Q: What are the target and the starting design?

A: The target is the protein component of bacterial ribonuclease P.

Target sequence: MGVRLKLNTARSESLPRSEILRGDRGIRAVLAAAPLSSGALMTYFIEGPRRRVAFFVPKGIGKAVARNRYKRRMREIYRRMKRKFPEGVIIFRLKNEAEKDELCRSFILCAQKLRGKDA

Starting minibinder: MREEQRELFKLAFEAAEKIIEENGLDEDEAMEVYFKAADLAREYAGVDPEEVREAFDEELRELLQ

Predicted complex (target, then binder):
């Protein structure tokens, strides 16, 4: 019980701004990469030795509850097919509303494109 | 890649981070500004980096309106 409270940062409900404030070479480098479109997703990727992933839903998609629901759905889809993605930093951004099936297909197509298209 | 393009991204992200700090944006809001900054750097390819500072600042602030 008490352990979570004392290790739960003052910002327990959201990611600490350390990832954003570190808007250092990690975030800048990934966003400077050419974006890749796949269905309802726009994806930014840079190769690296560890998997790091983020999911963003723009405000135009809906209110916070709806956007959080999309983020949860995107995380679930990614988690189940994580090994189909190359290692590195990936930022997934939703481009538009999408049904569950379309969203799943968007991730599948993204993984195919990121791993290479021909082979 | 190219030094001019690299400088454009640097300036866009610096403007983004300034705006994020000044307005106390939350994580989602901050990333929207970052995405726009990256888009601006791409749109302004070929423009002299010294000419873009005010443009980046103005366009990023418009996103907040």
């Amino acid at each position: 019980m008490g352990v979570r409270l004392k290790l739960n940062t003052a910002r327990s409900e959201s990611l600490p701004r350390s990832e954003i404030l570190r808007g250092d070479r990690g975030i800048r480098a990934v966003l400077a990469a050419a974006p890749l479109s796949s269905g309802a997703l726009m994806t930014y990727f840079i190769e690296g030795p560890r998997r790091r992933v983020a999911f963003f839903v723009p405000k135009g998609i809906g209110k916070a509850v709806a956007r959080n629901r999309y983020k949860r759905r995107m995380r679930e889809i990614y988690r189940r097919m994580k090994r189909k993605f190359p290692e590195g930093v990936i930022i997934f951004r939703l481009k538009n509303e999408a049904e569950k099936d379309e969203l799943c297909r968007s991730f599948i197509l993204c993984a195919q494109k990121l791993r290479g298209k021909d082979a | 890649m190219r030094e001019e393009q690299r400088e454009l991204f640097k300036l866009a992200f610096e403007a983004a981070e300034k705006i994020i700090e000044e307005n106390g944006l939350d994580e989602d809001e901050a990333m929207e500004v970052y995405f726009k900054a990256a888009d601006l750097a791409r749109e302004y390819a070929g423009v002299d980096p010294e000419e873009v500072r005010e443009a980046f600042d103005e366009e990023l602030r418009e996103l907040l309106q």

Every structure and binding effect here comes from computer prediction, not measurement.

Q: How does the binder sit?

A: Its first helix rests Phe9 and Phe13 against target Ala32, Arg28 and Leu31, while Glu17 pairs with Arg28. Its second helix sets Met31, Tyr34, Phe35 and Ala38 on a largely hydrophobic patch around target Leu31 and Phe56. Nearby, binder Glu32 and Arg42 hydrogen-bond to the target's backbone, and Asp28 and Glu29 pair with lysines. Each candidate carries a binder mutation and is compared with the working design, the best so far.

Q: I'm tempted to drop p.Tyr34Phe. Would I miss a better predicted binder?

A: No, drop it; predicted binding declines. Tyr34 lies against target Ile27 and Leu31, whereas phenylalanine meets Asp24 instead. The hydroxyl may help position the ring, though no hydrogen bond explains this.

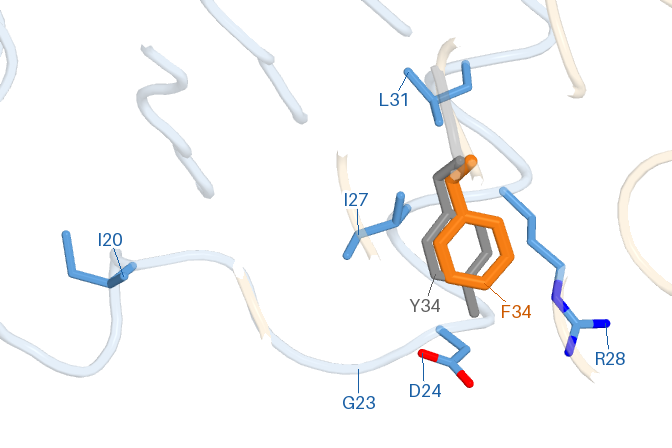
Binder p.Tyr34Phe near target Asp24, Ile27 and Leu31, with the old side chain gray, the new one orange and target residues blue. Only one of the repeated predictions is pictured each time, with dashes for its possible hydrogen bonds; some don't hold up in repeat predictions, and the text doesn't count them.

Q: Does p.Leu11Ala reduce predicted affinity?

A: No, it stays about level. Neither side chain at this first-helix position keeps contact with the target. Leu11 stays.

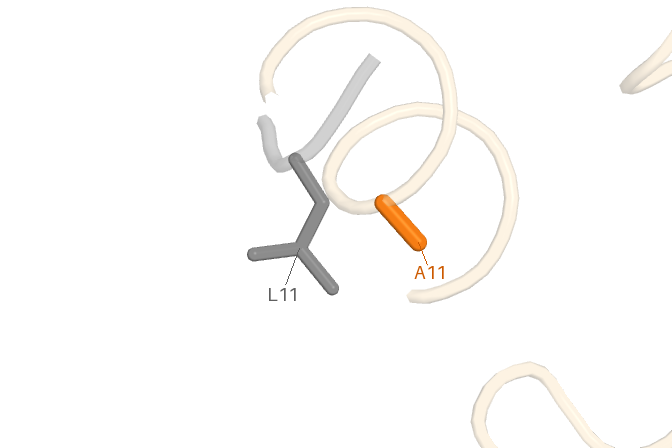
Binder p.Leu11Ala, with no target residue close enough to draw.

Q: If p.Glu14Asp were the only difference from the working design, would predicted binding remain the same?

A: No, it would increase. Glu14, in the first helix, only grazes target Arg28, while aspartate forms a salt bridge with it. The shorter side chain seems to place the charge better. Asp14 joins the working design.

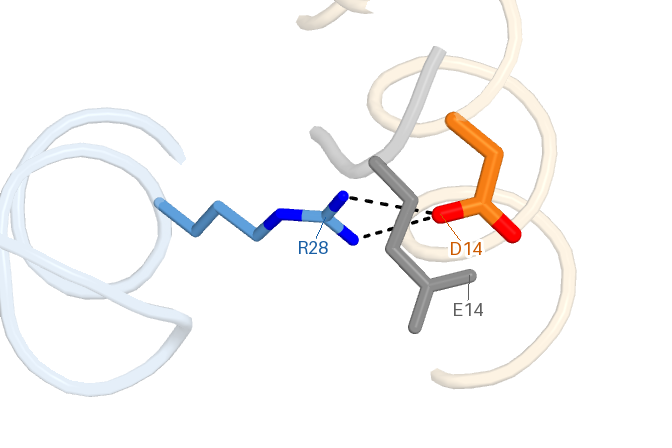
Binder p.Glu14Asp beside target Arg28.

Q: Would skipping p.Arg42Lys mean missing a better binder?

A: No; predicted binding falls sharply. Arg42 hydrogen-bonds to the backbone of target Leu31 and Ala33 and leans on Pro35. Lysine keeps the charge but only brushes Leu31 and Ala33, and the binder's salt bridges to target Arg28 disappear. Arginine's branched set of hydrogen-bond donors probably matters.

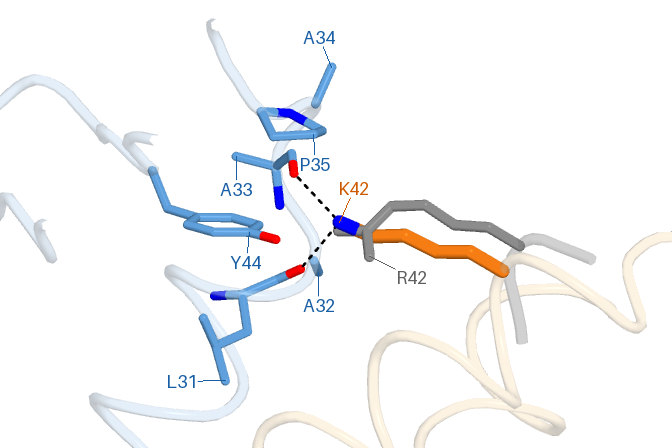
Binder p.Arg42Lys near target Leu31, Ala33 and Pro35.

Q: Does p.Asp28Asn lower modelled affinity?

A: No, it leaves it about as is. The binder trades a salt bridge with target Lys71 for contact with Phe56, so that bridge looks dispensable. Asp28 stays.

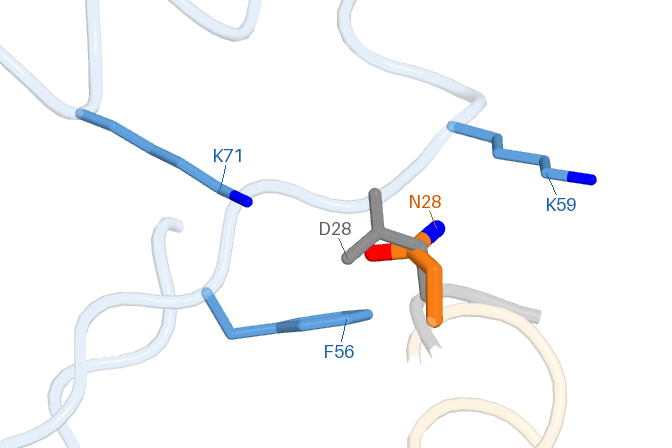
Binder p.Asp28Asn near target Phe56 and Lys71.

Q: With p.Glu32Leu alone, would computed binding hold steady?

A: No, it would decrease. In the working design, Glu32 touches target Phe56 and Pro58, hydrogen-bonds to the Lys59 backbone and pairs with Arg93. Leucine's side chain cannot form polar bonds and just skims Phe56.

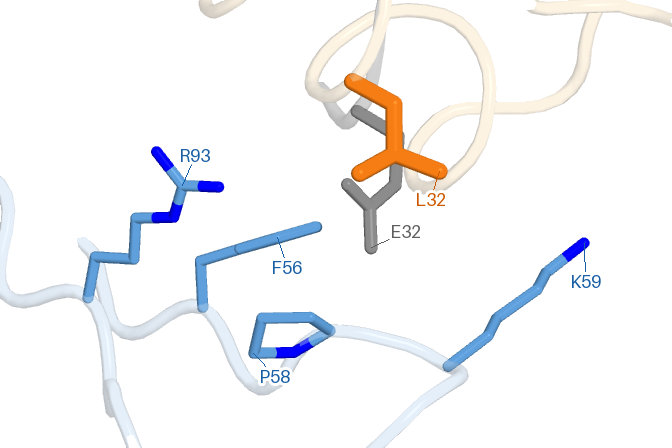
Binder p.Glu32Leu near target Phe56, Pro58, Lys59 and Arg93.

Q: Would I miss a better binder by dropping p.Phe13Leu?

A: No, drop it; predicted binding is much weaker. Phe13 spans target Arg28 and Leu31, but leucine reaches only Arg28. A new salt bridge from binder Asp39 to target Arg93 does not compensate.

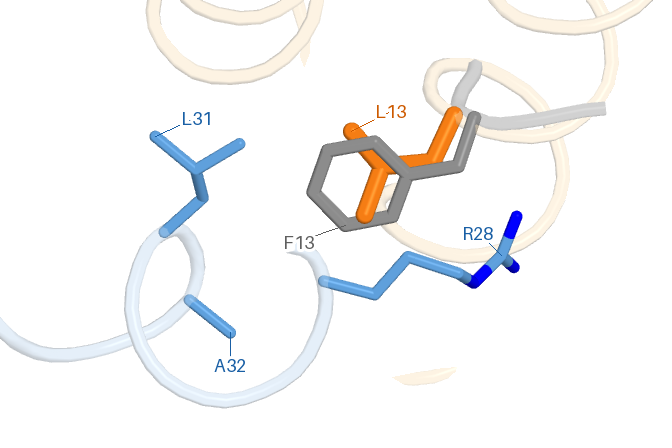
Binder p.Phe13Leu near target Arg28 and Leu31.

Q: Does p.Ala38Met reduce expected affinity?

A: Yes, greatly. Both residues touch target Leu31, but with methionine, binder Asp14 and Glu17 lose their salt bridges to Arg28. Extra bulk in this snug spot may shift the binder.

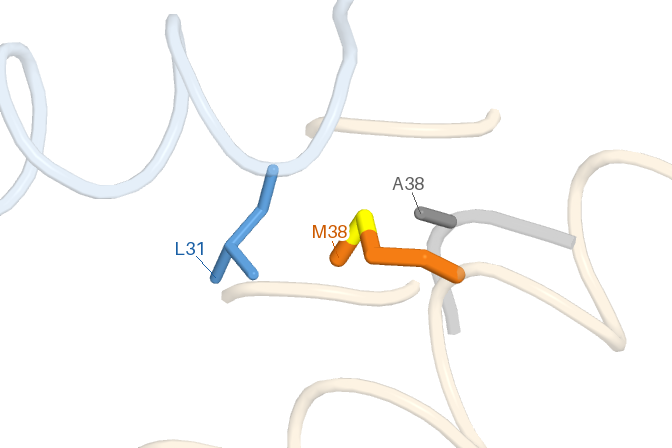
Binder p.Ala38Met against target Leu31.

Q: If only p.Phe13Trp changed, would predicted binding be the same?

A: No, it would fall steeply. Tryptophan keeps target Arg28 but loses Leu31. Binder Tyr34 also leaves Ile27 and Leu31, and Asp14 loses its salt bridge, suggesting that the larger ring disturbs its neighbours.

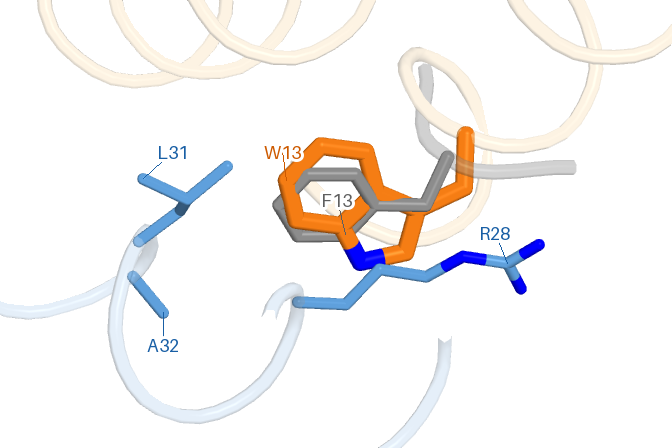
Binder p.Phe13Trp near target Arg28 and Leu31.

Q: Suppose I leave out p.Glu32Phe. Do I lose a better binder?

A: No; modelled binding drops a long way. Like leucine, phenylalanine gives up the bonds to target Lys59 and Arg93 and hardly reaches Phe56. Hydrophobic bulk seems a poor substitute for polar bonds here.

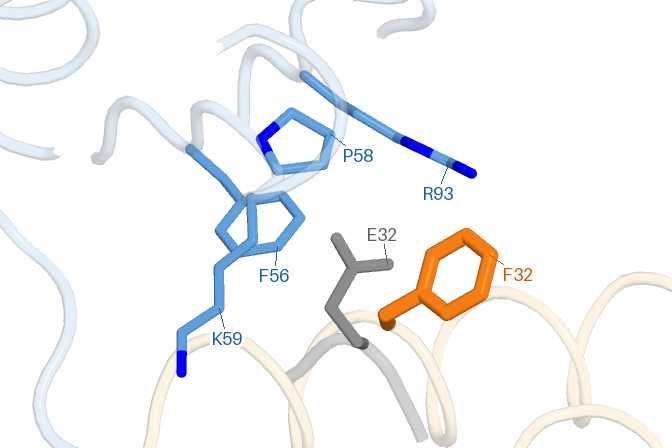
Binder p.Glu32Phe near target Phe56, Lys59 and Arg93.

Q: Does p.Arg42Trp weaken predicted binding?

A: Yes, severely. Tryptophan rests on target Ala34, without arginine's backbone bonds to Leu31 and Ala33 or its contact with Pro35. Together with lysine, this suggests that neither size nor charge suffices.

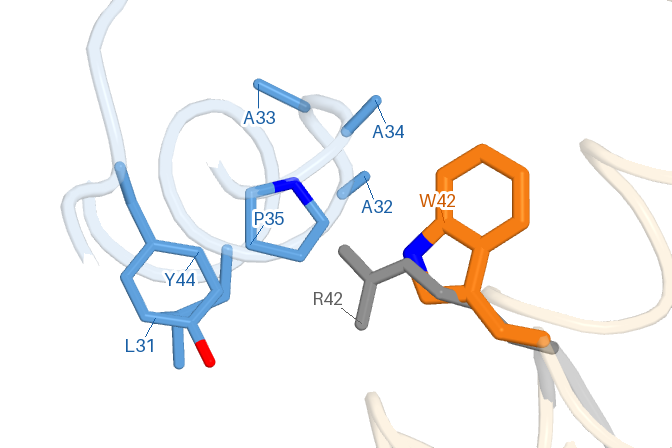
Binder p.Arg42Trp near target Leu31, Ala33, Ala34 and Pro35.

Q: Would p.Glu27Ser by itself leave computed binding unchanged?

A: Yes, roughly. Glu27, early in the second helix, hydrogen-bonds to the backbone of target Lys6, while serine has no lasting contact. That bond apparently adds little. Glu27 stays.

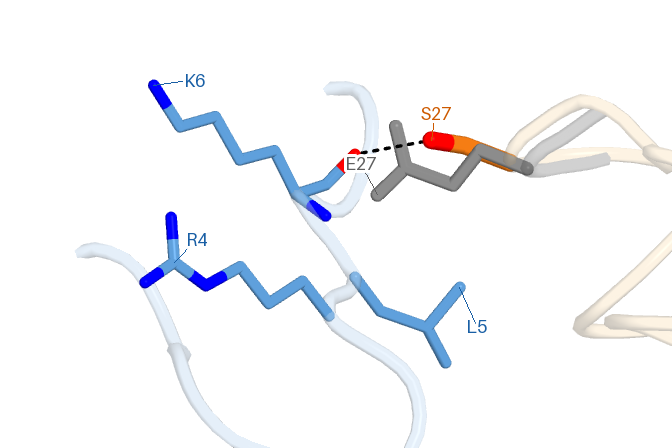
Binder p.Glu27Ser near target Arg4, Leu5 and Lys6.

Q: I'm inclined to discard p.Met31Ile. Would I miss an improvement?

A: No, discard it; predicted binding is far weaker. Met31 now reaches target Leu5, Ile27 and Phe56, but isoleucine keeps only Phe56. A long, flexible chain probably fills this space better than a branched one.

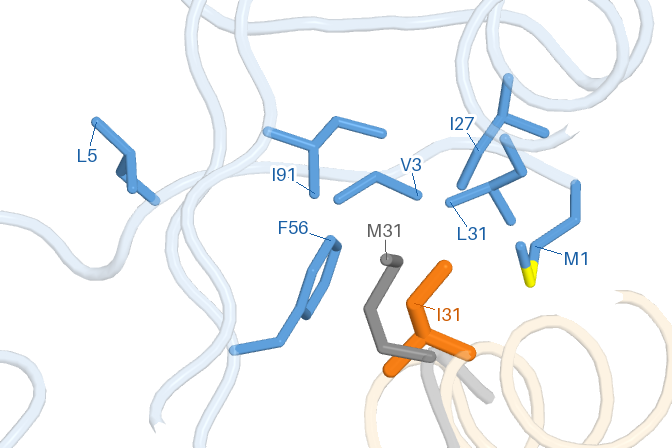
Binder p.Met31Ile near target Leu5, Ile27 and Phe56.

Q: Does p.Asp14Val cost any predicted affinity?

A: Yes, a great deal. Valine cannot pair with target Arg28 and makes no stable contact, and binder Phe13 slips off Leu31. Valine's poor fit to helices may add to the loss.

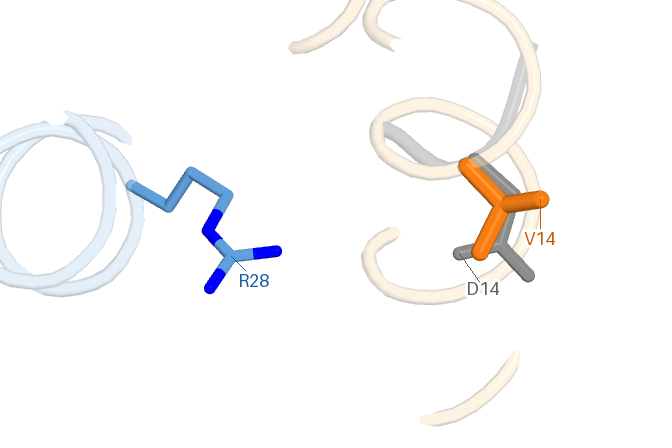
Binder p.Asp14Val beside target Arg28.

Q: If p.Phe13Val were the sole change, would modelled binding stay put?

A: No, it would decrease sharply. Valine touches target Arg28 but misses Leu31. Every replacement here loses Leu31, suggesting that phenylalanine has the shape to cover both.

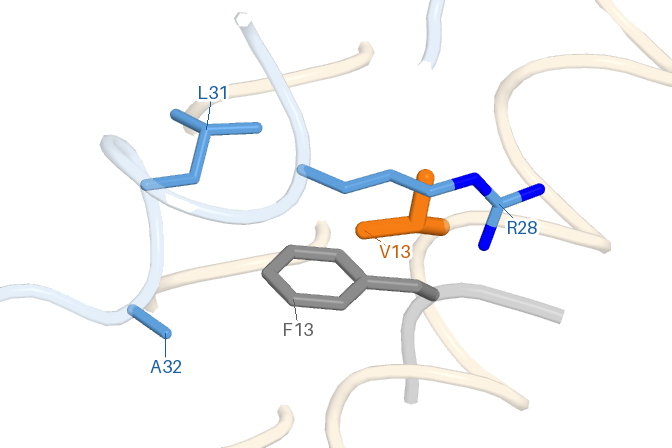
Binder p.Phe13Val near target Arg28 and Leu31.

Q: Would passing over p.Asp14Ser mean missing a better binder?

A: No; predicted binding declines, though less than with valine. Serine trades the salt bridge for a faint touch on target Arg28. Polarity alone seems unable to replace a well-placed negative charge.

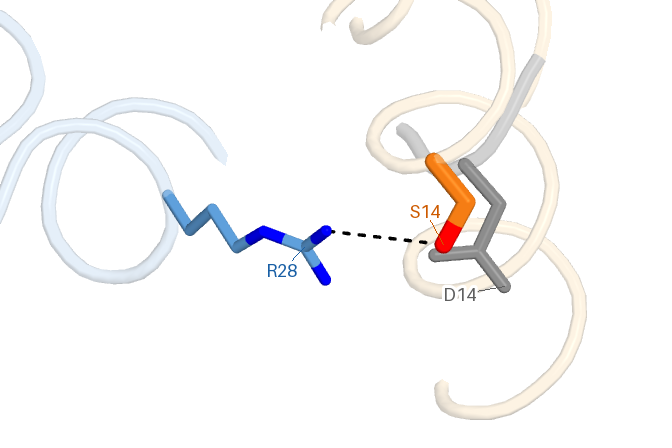
Binder p.Asp14Ser beside target Arg28.

Q: Does p.Glu32Gln reduce computed affinity?

A: No, it raises it. Glutamine keeps target Phe56, Pro58 and the Lys59 backbone bond, fits against Lys59, and adds a hydrogen bond to the Val57 backbone. Its amide can donate as well as accept, which plausibly suits this loop. The salt bridge to Arg93 passes to binder Asp39. Binder Asp28 also gains Arg67 and Tyr34 gains Ile20, while Ala38 leaves Leu31. Gln32 joins the working design.

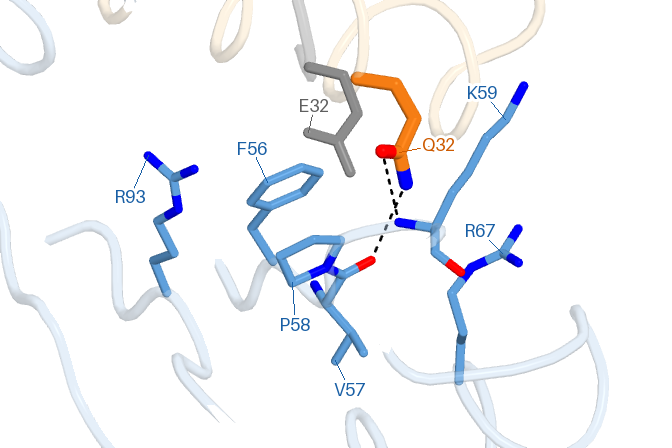
Binder p.Glu32Gln near target Phe56, Val57, Pro58, Lys59 and Arg93.

Q: With p.Phe35Ile as the only difference, would predicted binding remain the same?

A: No, it would decrease. Phe35 touches target Leu31, Tyr44, Phe56, Ile91 and Arg93. Isoleucine misses Tyr44 and Ile91, and binder Gln32 loses Pro58 and its Val57 bond. The smaller side chain probably underfills this patch.

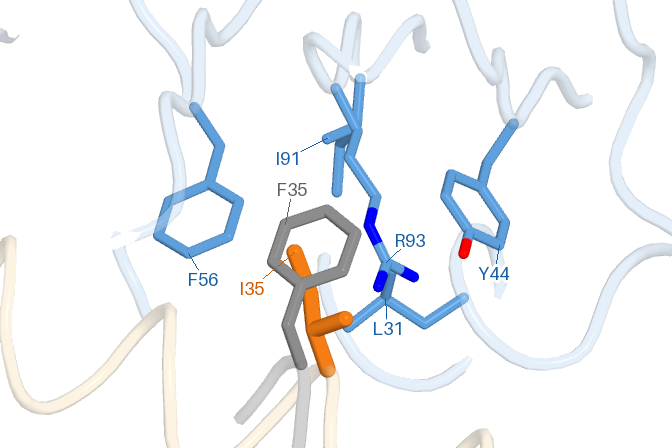
Binder p.Phe35Ile near target Leu31, Tyr44, Phe56, Ile91 and Arg93.

Q: Which design comes out best?

A: The one carrying p.Glu14Asp and p.Glu32Gln. It is predicted to bind far better than the start, with a confidently modelled interface.

Final sequence: MREEQRELFKLAFDAAEKIIEENGLDEDEAMQVYFKAADLAREYAGVDPEEVREAFDEELRELLQ

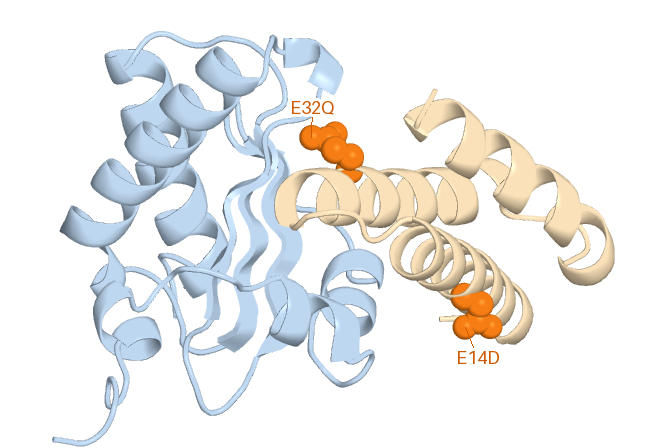
The final complex, with the target pale blue, the binder pale orange and the side chains from p.Glu14Asp and p.Glu32Gln as orange spheres.

Q: What does this target want from a binder?

A: The predictions favor a closely fitted hydrophobic centre: binder Phe13 across target Arg28 and Leu31, Met31 reaching Ile27 and Phe56, Tyr34 on Ile27 and Leu31, Phe35 extending to Tyr44 and Ile91, and a small residue at 38. Around it, they favor precise polar partners: binder Asp14 for target Arg28, Gln32 for the backbone of Val57 and Lys59, and Arg42 for the backbone of Leu31 and Ala33. Binder positions 11, 27 and 28 tolerate the mutations tried.

They disfavor resizing Phe13, aliphatic branching at 31 or 35, added bulk at 38, hydrophobic residues at 32 and loss of the charge at 14. Even conservative swaps, phenylalanine at 34 or lysine at 42, weaken predicted binding.